Some binding sites ask for one kind of chemistry. This one asks for several at once. Its middle is a greasy strip of aromatic and aliphatic side chains lying on beta strands, and a binder has to cover that strip with hydrophobic side chains of the right size. Around the strip sit acidic residues, which call for positive charge or hydrogen bonds, and a glycine-rich loop that offers mostly its backbone. A binder that is all grease neglects the rim, and one that is too polar neglects the middle.

The target is a DUF5318 domain-containing protein from Actinomycetes, and its sequence reads: MWSQREVIDYALQRRSTLEALRRPGRQLARMEACDADPMLVRAAKHHGEQTKIKCPVCAKTDLVNLHYVFGEQLGQYSGRIKQTPELDKMAHEFGEFKVVVVEVCLECHWNHMILSYLLGDGVKRKPPRRQQTVEDIYG

The binder is a 72-residue helical miniprotein, which starts as: QQKREFRRFIEFLLEILNNKRDRDTIYNIFFILSILARRTGETEELLDYLRENSKKRTFYRLFERFLRRRRR

Co-folded model of the target and the binder:
């Protein structure tokens, strides 16, 4: 329901990186681009959202997206990974926060930023401590 | 304008980093910071900013080691 604000789209950088990998003799650059940390791969495996976009490097599997949330109003939830159906509720509850989307290939470990944006109405809310406890159990 | 928003986002993440002790969240912030630094070519500027504006010099050293480990 909330519109995305302050959108930063990383598609041009992504394309540039991929074009550089296609040059002859660039096998070392592929290893450097497909350098997802084991913890990032684990996060993508357990908390990622499946896409239908095939990995642009290996073409063996579809990419997984991670949605990180950051915000002063988020308190202890800042820096966590969420599923997209949760984001609108969080924007309502916390007012405003930033979303950062990262794609990861579980096969070759390609990773890149896709998008970052601000979500919510810009009205600051005081974090509800007791509701956060309930959300920690169910969210 | 894009660079101003990039700097504002980095400052926002660093403020969160200064108030966090959860290791998973710290690493998540480091992952995002490293990706942003590569995009802008401003890794040294980011490291300098961490050193000068952080109450936790260990985060500067930890992030530097984090960047080195990614090179394998």

Everything you hear about structure or binding is computed, not measured: each verdict rests on how well a structure prediction model rates the interface.

On the target, the strip is Tyr68, Phe70, Val100, Val102 and Met113, with Asp35 and Asp37 on the rim and Gly75 to Gly79 in the loop. The binder's first two helices cover most of this. Phe12, Leu13 and Ile16 come from helix 1, and Ile29, Ile32, Ile35 and Leu36 from helix 2. Binder Lys20 and Asn28 reach the loop's backbone, and binder Arg38 pairs with target Asp35. This is our first template, and a variant replaces it only if its predicted binding is stronger.

We begin in helix 4 with Arg70→Met. Predicted binding is about the same. The arginine only grazes target Asp35, while the methionine rests against target Asp37, and binder Ile32 picks up target Met113. Perhaps little changes because the arginine has so little contact to lose. The template stays.

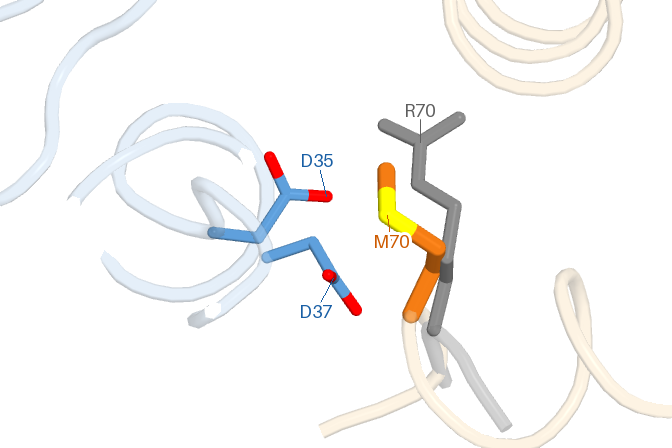
Close-up of Arg70→Met, old side chain gray and new one orange, with target Asp35 and Asp37 in blue. The close-ups each come from a single predicted structure, whose polar contacts are dashed; the description keeps to bonds found in a majority of the models.

The next variant carries two mutations, Glu5→Tyr/Ile29→Val. Its predicted binding is weaker. In the template, Glu5 lightly brushes target Ile8, and Ile29 sits against target Phe70. In the variant, neither new side chain is placed with confidence. The smaller valine may cover Phe70 less well, but the pair can't be separated, so neither mutation takes the blame alone.

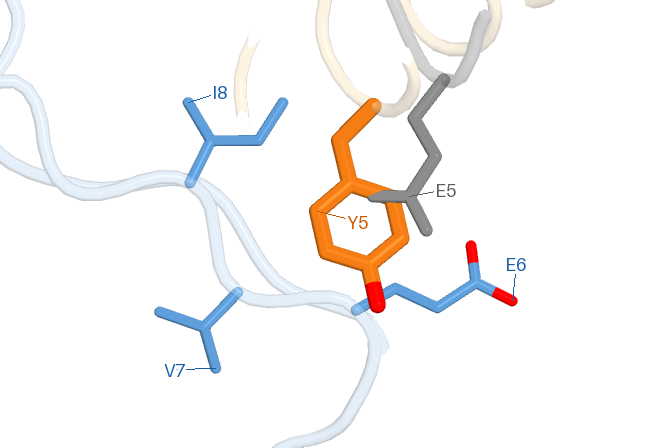
Close-up of Glu5→Tyr, with target Glu6, Val7 and Ile8 drawn.

Back on the same template, we take Arg71→Leu in helix 4. Predicted binding hardly moves. Neither side chain holds a steady contact with the target, which probably explains the small effect. A few neighbors do shift: binder Phe6 now meets target Ile8, Tyr27 meets Met39, and Phe66 meets Asp37.

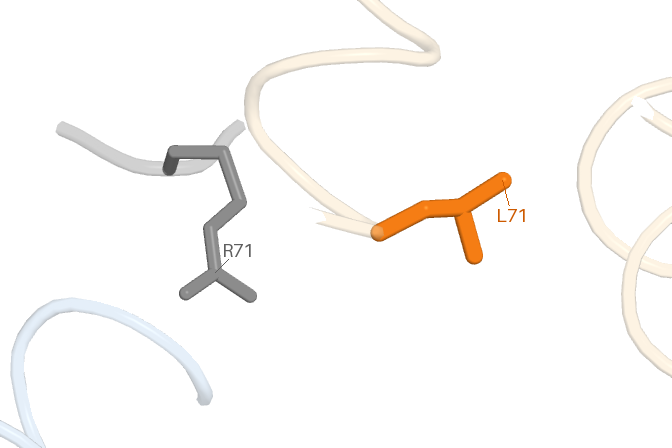
Close-up of Arg71→Leu, with the old binder laid onto the new pose and no target residue near enough to be drawn.

Now to the middle of helix 2, with Ile32→Met. Predicted binding is again about the same. The isoleucine covers target Tyr68, Phe70 and Val100; the methionine keeps all three and adds Val102. Both are hydrophobic and similar in bulk, so the greasy strip plausibly accepts either.

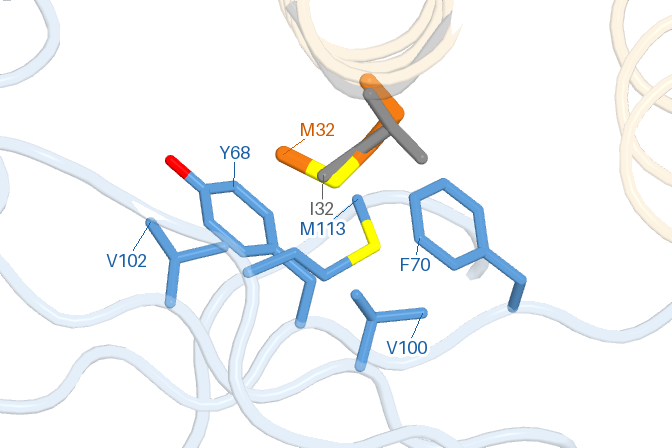
Close-up of Ile32→Met, with target Tyr68, Phe70, Val100, Val102 and Met113 drawn.

Position 70 returns, this time as Arg70→Asn. There is no real change in predicted binding. The faint touch on target Asp35 disappears, and the asparagine makes no lasting contact of its own. As with methionine, the likely reason is that Arg70 contributes little in this template.

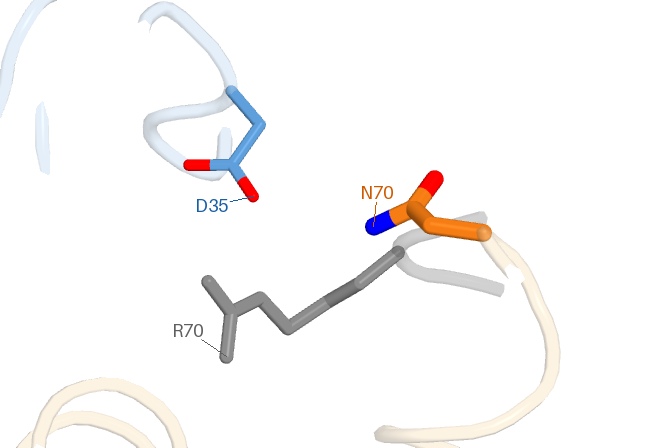
Close-up of Arg70→Asn, with target Asp35 drawn.

In helix 1, the variant is Ile16→Asn. Predicted binding is weaker. Ile16 lies against target Phe70 and Gly71, and the asparagine has no reliable placement there. A polar amide is probably a poor partner for the phenylalanine ring.

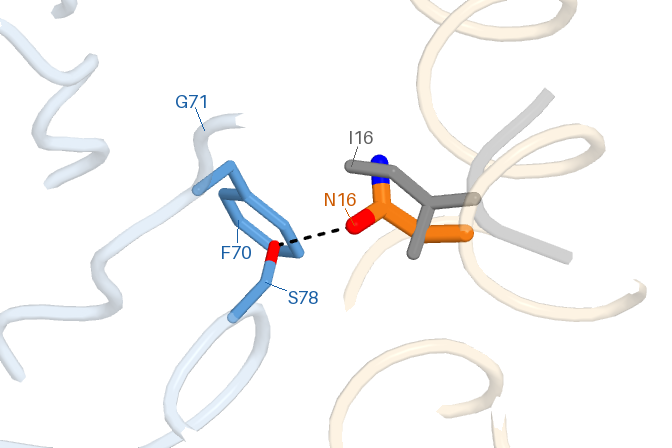
Close-up of Ile16→Asn, with target Phe70, Gly71 and Ser78 drawn.

Two mutations near the end of helix 2 come together next, Leu36→Glu/Arg38→Tyr. The variant's predicted binding is weaker than the template's. Leu36 covers target Tyr10 and Met113, while Arg38 forms a salt bridge with target Asp35. Neither replacement is confidently positioned. The glutamate brings charge to a greasy contact and the tyrosine can't replace a salt bridge, so either could hurt; the variant doesn't say which does.

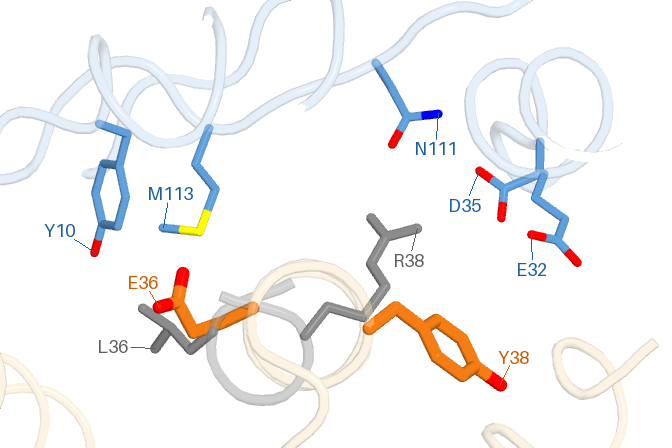
Close-up of Leu36→Glu/Arg38→Tyr, with target Tyr10, Glu32, Asp35, Asn111 and Met113 drawn.

Position 16 again, now Ile16→Leu. Predicted binding stays level with the template. The leucine keeps its hold on target Phe70 but gives up Gly71. Since leucine is as greasy as isoleucine and the same size, the contact with Phe70 may be the one that matters here.

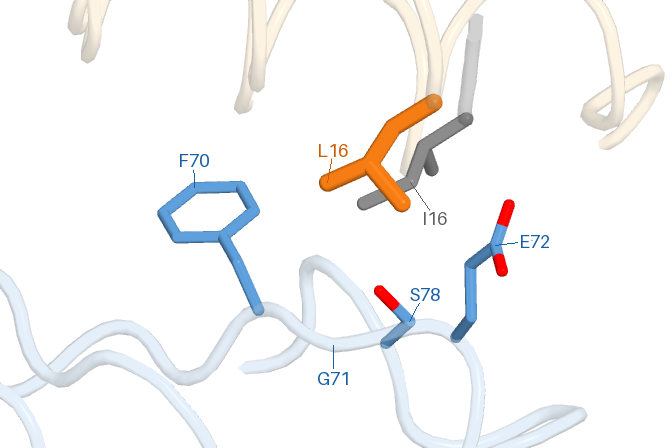
Close-up of Ile16→Leu, with target Phe70, Gly71, Glu72 and Ser78 drawn.

The third variant at this position is Ile16→Lys. Predicted binding is weaker. The isoleucine's contacts with target Phe70 and Gly71 give way to a side chain the model can't place with confidence. Target Glu72 is nearby, yet the positive charge brings no benefit, probably because it gives up greasy cover on Phe70.

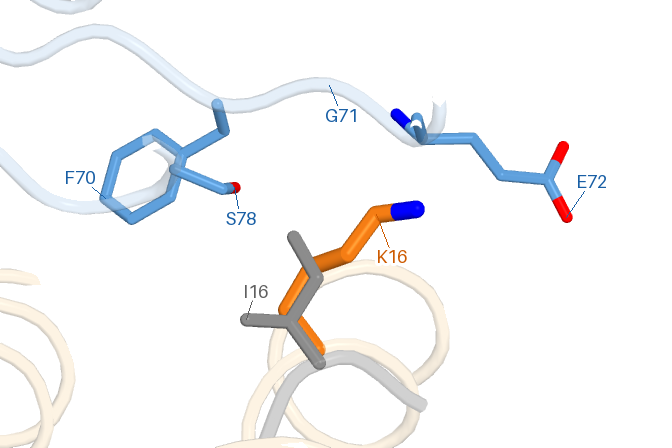
Close-up of Ile16→Lys, with target Phe70, Gly71, Glu72 and Ser78 drawn.

Further along helix 2, we pair Ile35→Val/Arg70→Asn. This variant has weaker predicted binding. Ile35 sits on target Val102 and Met113, and here neither mutated position has a trustworthy placement. We have already seen Arg70→Asn alone in this template, with almost no effect, so suspicion falls on the valine. Being smaller, it may fill the space less well.

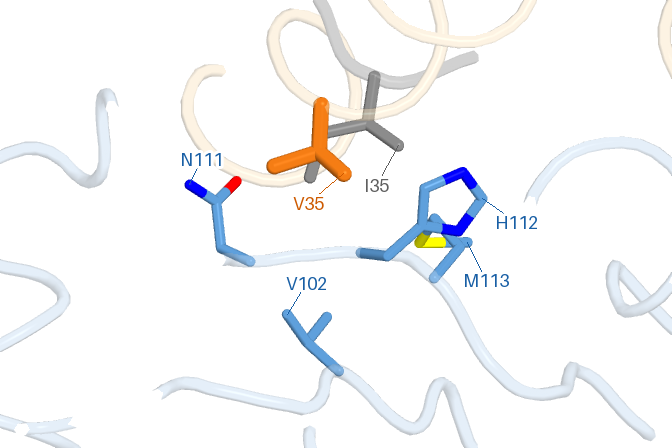
Close-up of Ile35→Val, with target Val102, Asn111, His112 and Met113 drawn.

At position 32, the mutation is now Ile32→Phe. Predicted binding is weaker. Isoleucine touches target Tyr68, Phe70 and Val100, whereas the phenylalanine has no dependable pose. Methionine was tolerated here, so grease alone isn't the test; the rigid, bulkier ring may simply fit badly.

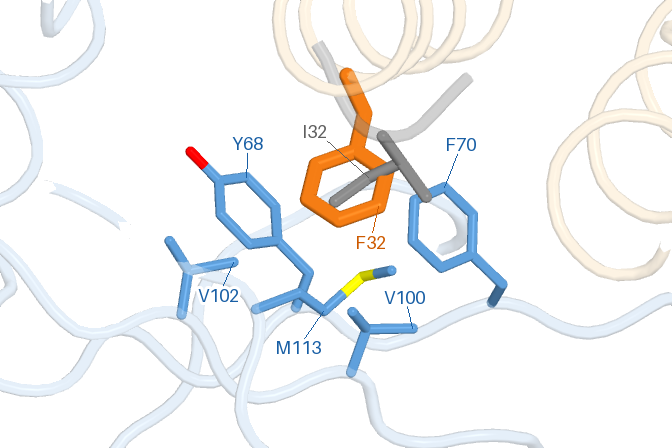
Close-up of Ile32→Phe, with target Tyr68, Phe70, Val100, Val102 and Met113 drawn.

Next is a pair across two helices, Glu5→Asn/Ile35→Leu. Predicted binding is stronger, and this variant becomes the template. Asn5 now rests on target Ile8, which Glu5 only grazed, and Leu35 keeps both Val102 and Met113. Nearby, binder Tyr27 gains a hydrogen bond to target Asp37 and a contact with Met39, while binder Phe31 leaves those two residues for Tyr68. Losing a negative charge near an acidic rim may help, but the two mutations share the credit.

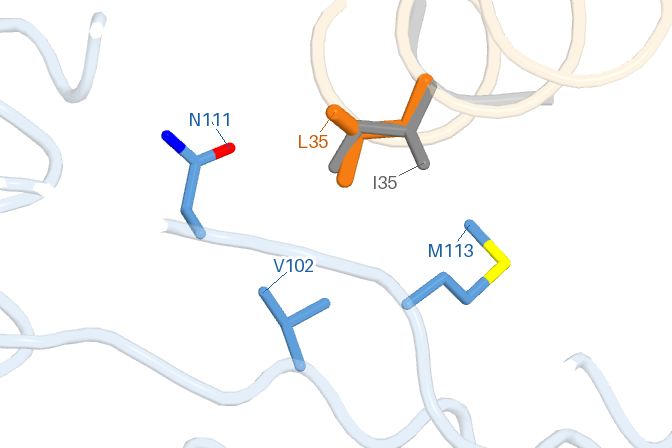
Close-up of Ile35→Leu, with target Val102, Asn111 and Met113 drawn.

On this new template we try Phe6→Asn in helix 1. Predicted binding is far stronger, and the template moves again. Phe6 scarcely reaches target Ile8, and Asn6 has no steady contact at all. Elsewhere, binder Lys20 adds a hydrogen bond to the backbone of target Ser78, while Ile32 lets go of Val100. A greasy ring with so little to cover may be cheap to replace, but these contacts don't account for so large a gain.

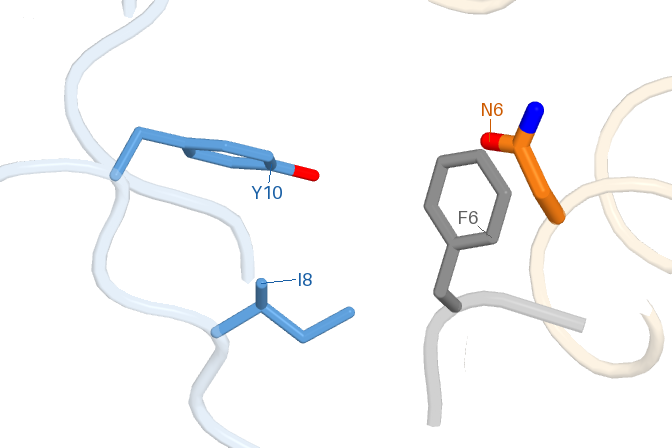
Close-up of Phe6→Asn, with target Ile8 and Tyr10 drawn.

Two hydrophobic positions change together in Phe12→Val/Leu35→Ala. Predicted binding is far weaker. Phe12 covers target Phe70 and Gly71, but Val12 holds neither. Leu35 covers Val102 and Met113, and Ala35 only skims Met113. Binder Tyr27 also loses its hydrogen bond to the backbone of target Leu40. Both side chains shrink, so lost greasy cover is the natural suspect, though the two losses can't be weighed separately.

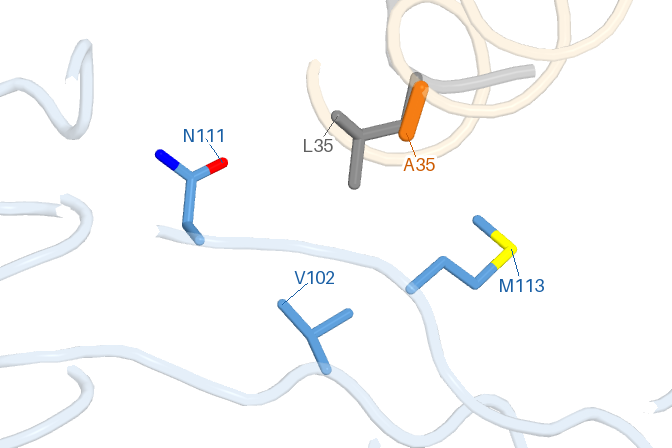
Close-up of Leu35→Ala, with target Val102, Asn111 and Met113 drawn.

In helix 4, we have Leu62→Arg. Predicted binding is stronger, so this variant is the template from here on. Neither the leucine nor the arginine has a steady contact with the target, and no other contact changes clearly. The contacts don't explain this gain.

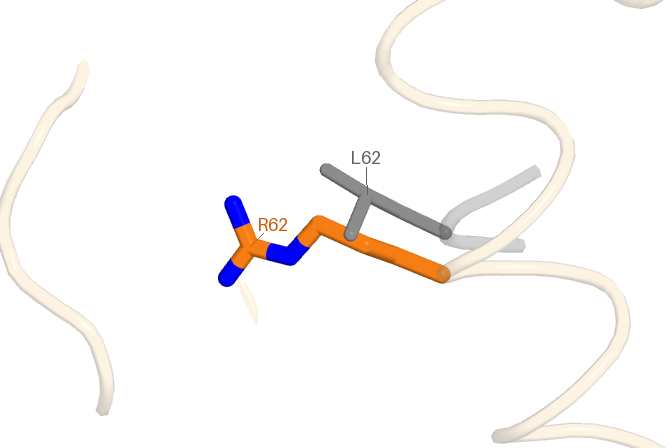
Close-up of Leu62→Arg, with no target residue near enough to be drawn.

The loop between helices 1 and 2 gives us Lys20→Asn. Predicted binding is weaker. Lys20 makes hydrogen bonds to the backbone of target Gly75 and Ser78 and lies against Ser78; Asn20 keeps none of this. Binder Phe9 and Ile29 both gain target Phe70, and Phe12 gains Glu72, without making up the difference. Asparagine is polar too, but shorter, and may not reach.

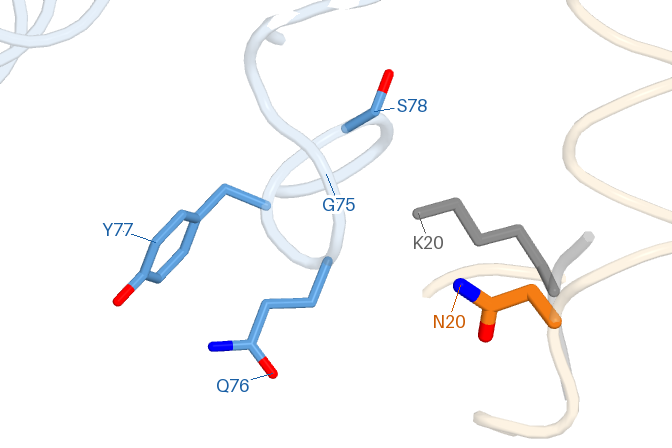
Close-up of Lys20→Asn, with target Gly75, Gln76, Tyr77 and Ser78 drawn.

Position 5 comes back as Asn5→Arg. Predicted binding is about the same. Asn5 has no steady contact in the current template, and Arg5 just brushes target Ile8, so there is little at stake. Binder Phe12 gains target Lys98, while Arg70 drops a hydrogen bond to target Asn111.

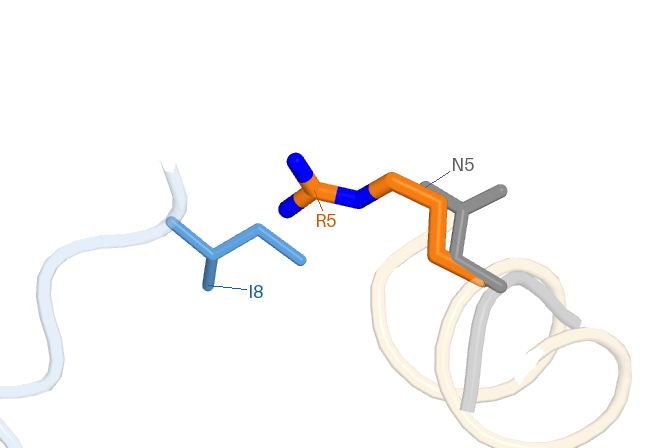
Close-up of Asn5→Arg, with target Ile8 drawn.

Helix 2 now takes two mutations, Ile32→Val/Leu35→Thr. Predicted binding is weaker. Val32 still covers target Tyr68 and Phe70, but Thr35 keeps Met113 and loses Val102. Arg70's hydrogen bond to Asn111 goes too, as it did in the previous variant without a penalty. The smaller, more polar threonine is a plausible cause, though the valine isn't cleared.

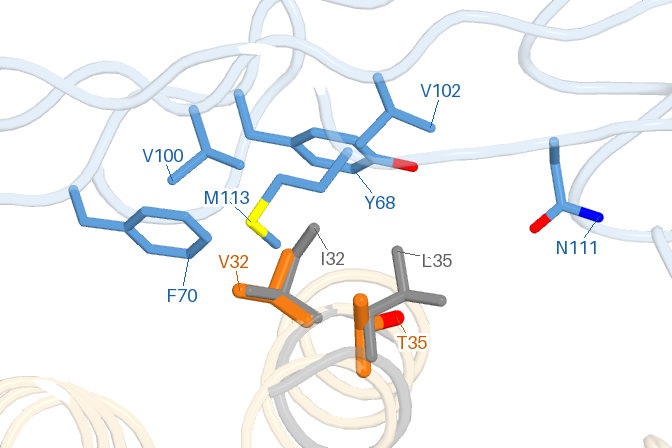
Close-up of Ile32→Val/Leu35→Thr, with target Tyr68, Phe70, Val100, Val102, Asn111 and Met113 drawn.

The same valine appears with a new partner in Ile32→Val/Phe66→Arg. Predicted binding is far weaker. Val32 keeps target Tyr68 and Phe70 and even adds Val100. Arg66 gains a salt bridge with target Asp37, but binder Arg70 loses its salt bridge with Asp35 and its hydrogen bond to Asn111. One ionic contact may be gained at another's expense, yet that hardly explains so large a drop, and the pair stays unresolved.

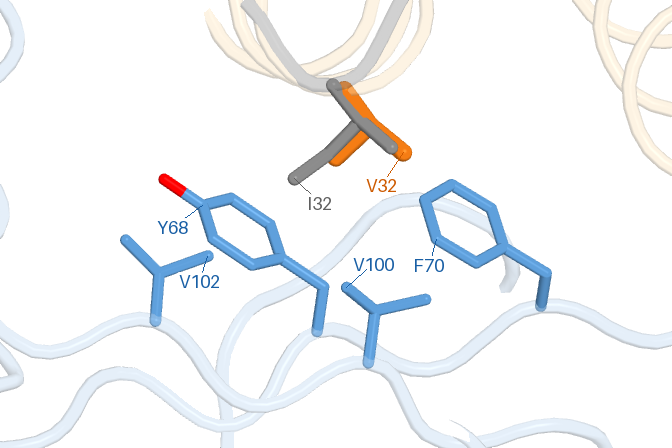
Close-up of Ile32→Val, with target Tyr68, Phe70, Val100 and Val102 drawn.

So the best design is the template we already hold. It carries Glu5→Asn, Phe6→Asn, Ile35→Leu and Leu62→Arg, and its predicted binding is far stronger than the starting design's. Its sequence is: QQKRNNRRFIEFLLEILNNKRDRDTIYNIFFILSLLARRTGETEELLDYLRENSKKRTFYRRFERFLRRRRR

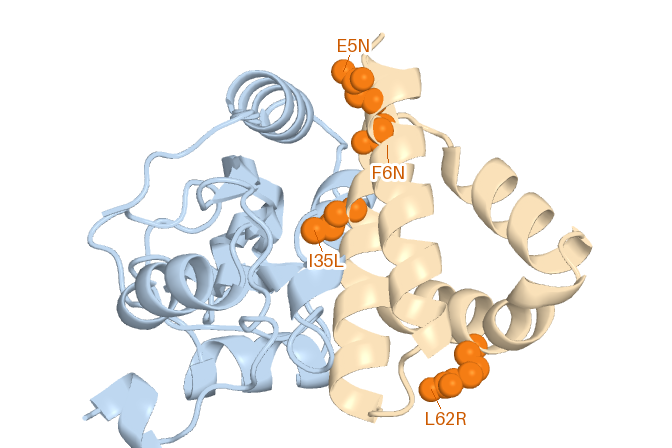
The whole final complex, target pale blue and binder pale orange, with the side chains that differ from the start as orange spheres.

What does this target want from a binder? The predictions favor hydrophobic side chains of the right size over the strip. Position 16 accepts isoleucine or leucine against target Phe70, but not asparagine or lysine. Position 32 accepts isoleucine or methionine, but not phenylalanine; valine appears only in weaker pairs. Position 35 does best with leucine, though that gain is shared with Asn5, and valine, alanine and threonine all appear in weaker variants. Phe12 and Leu36 look worth keeping large and greasy, on evidence from paired mutations only.

Around the strip, the predictions favor a lysine at position 20 for the loop's backbone, and probably an arginine at 38 for target Asp35. Arg70 is dispensable in the first template, but it contacts Asp35 and Asn111 in the final one, where it hasn't been tested again. Away from steady contact, asparagine at 6 and arginine at 62 are favored for reasons the contacts don't show. The things to avoid are polar or charged side chains facing Phe70, undersized ones over Val102 and Met113, and the assumption that a new salt bridge must pay for itself.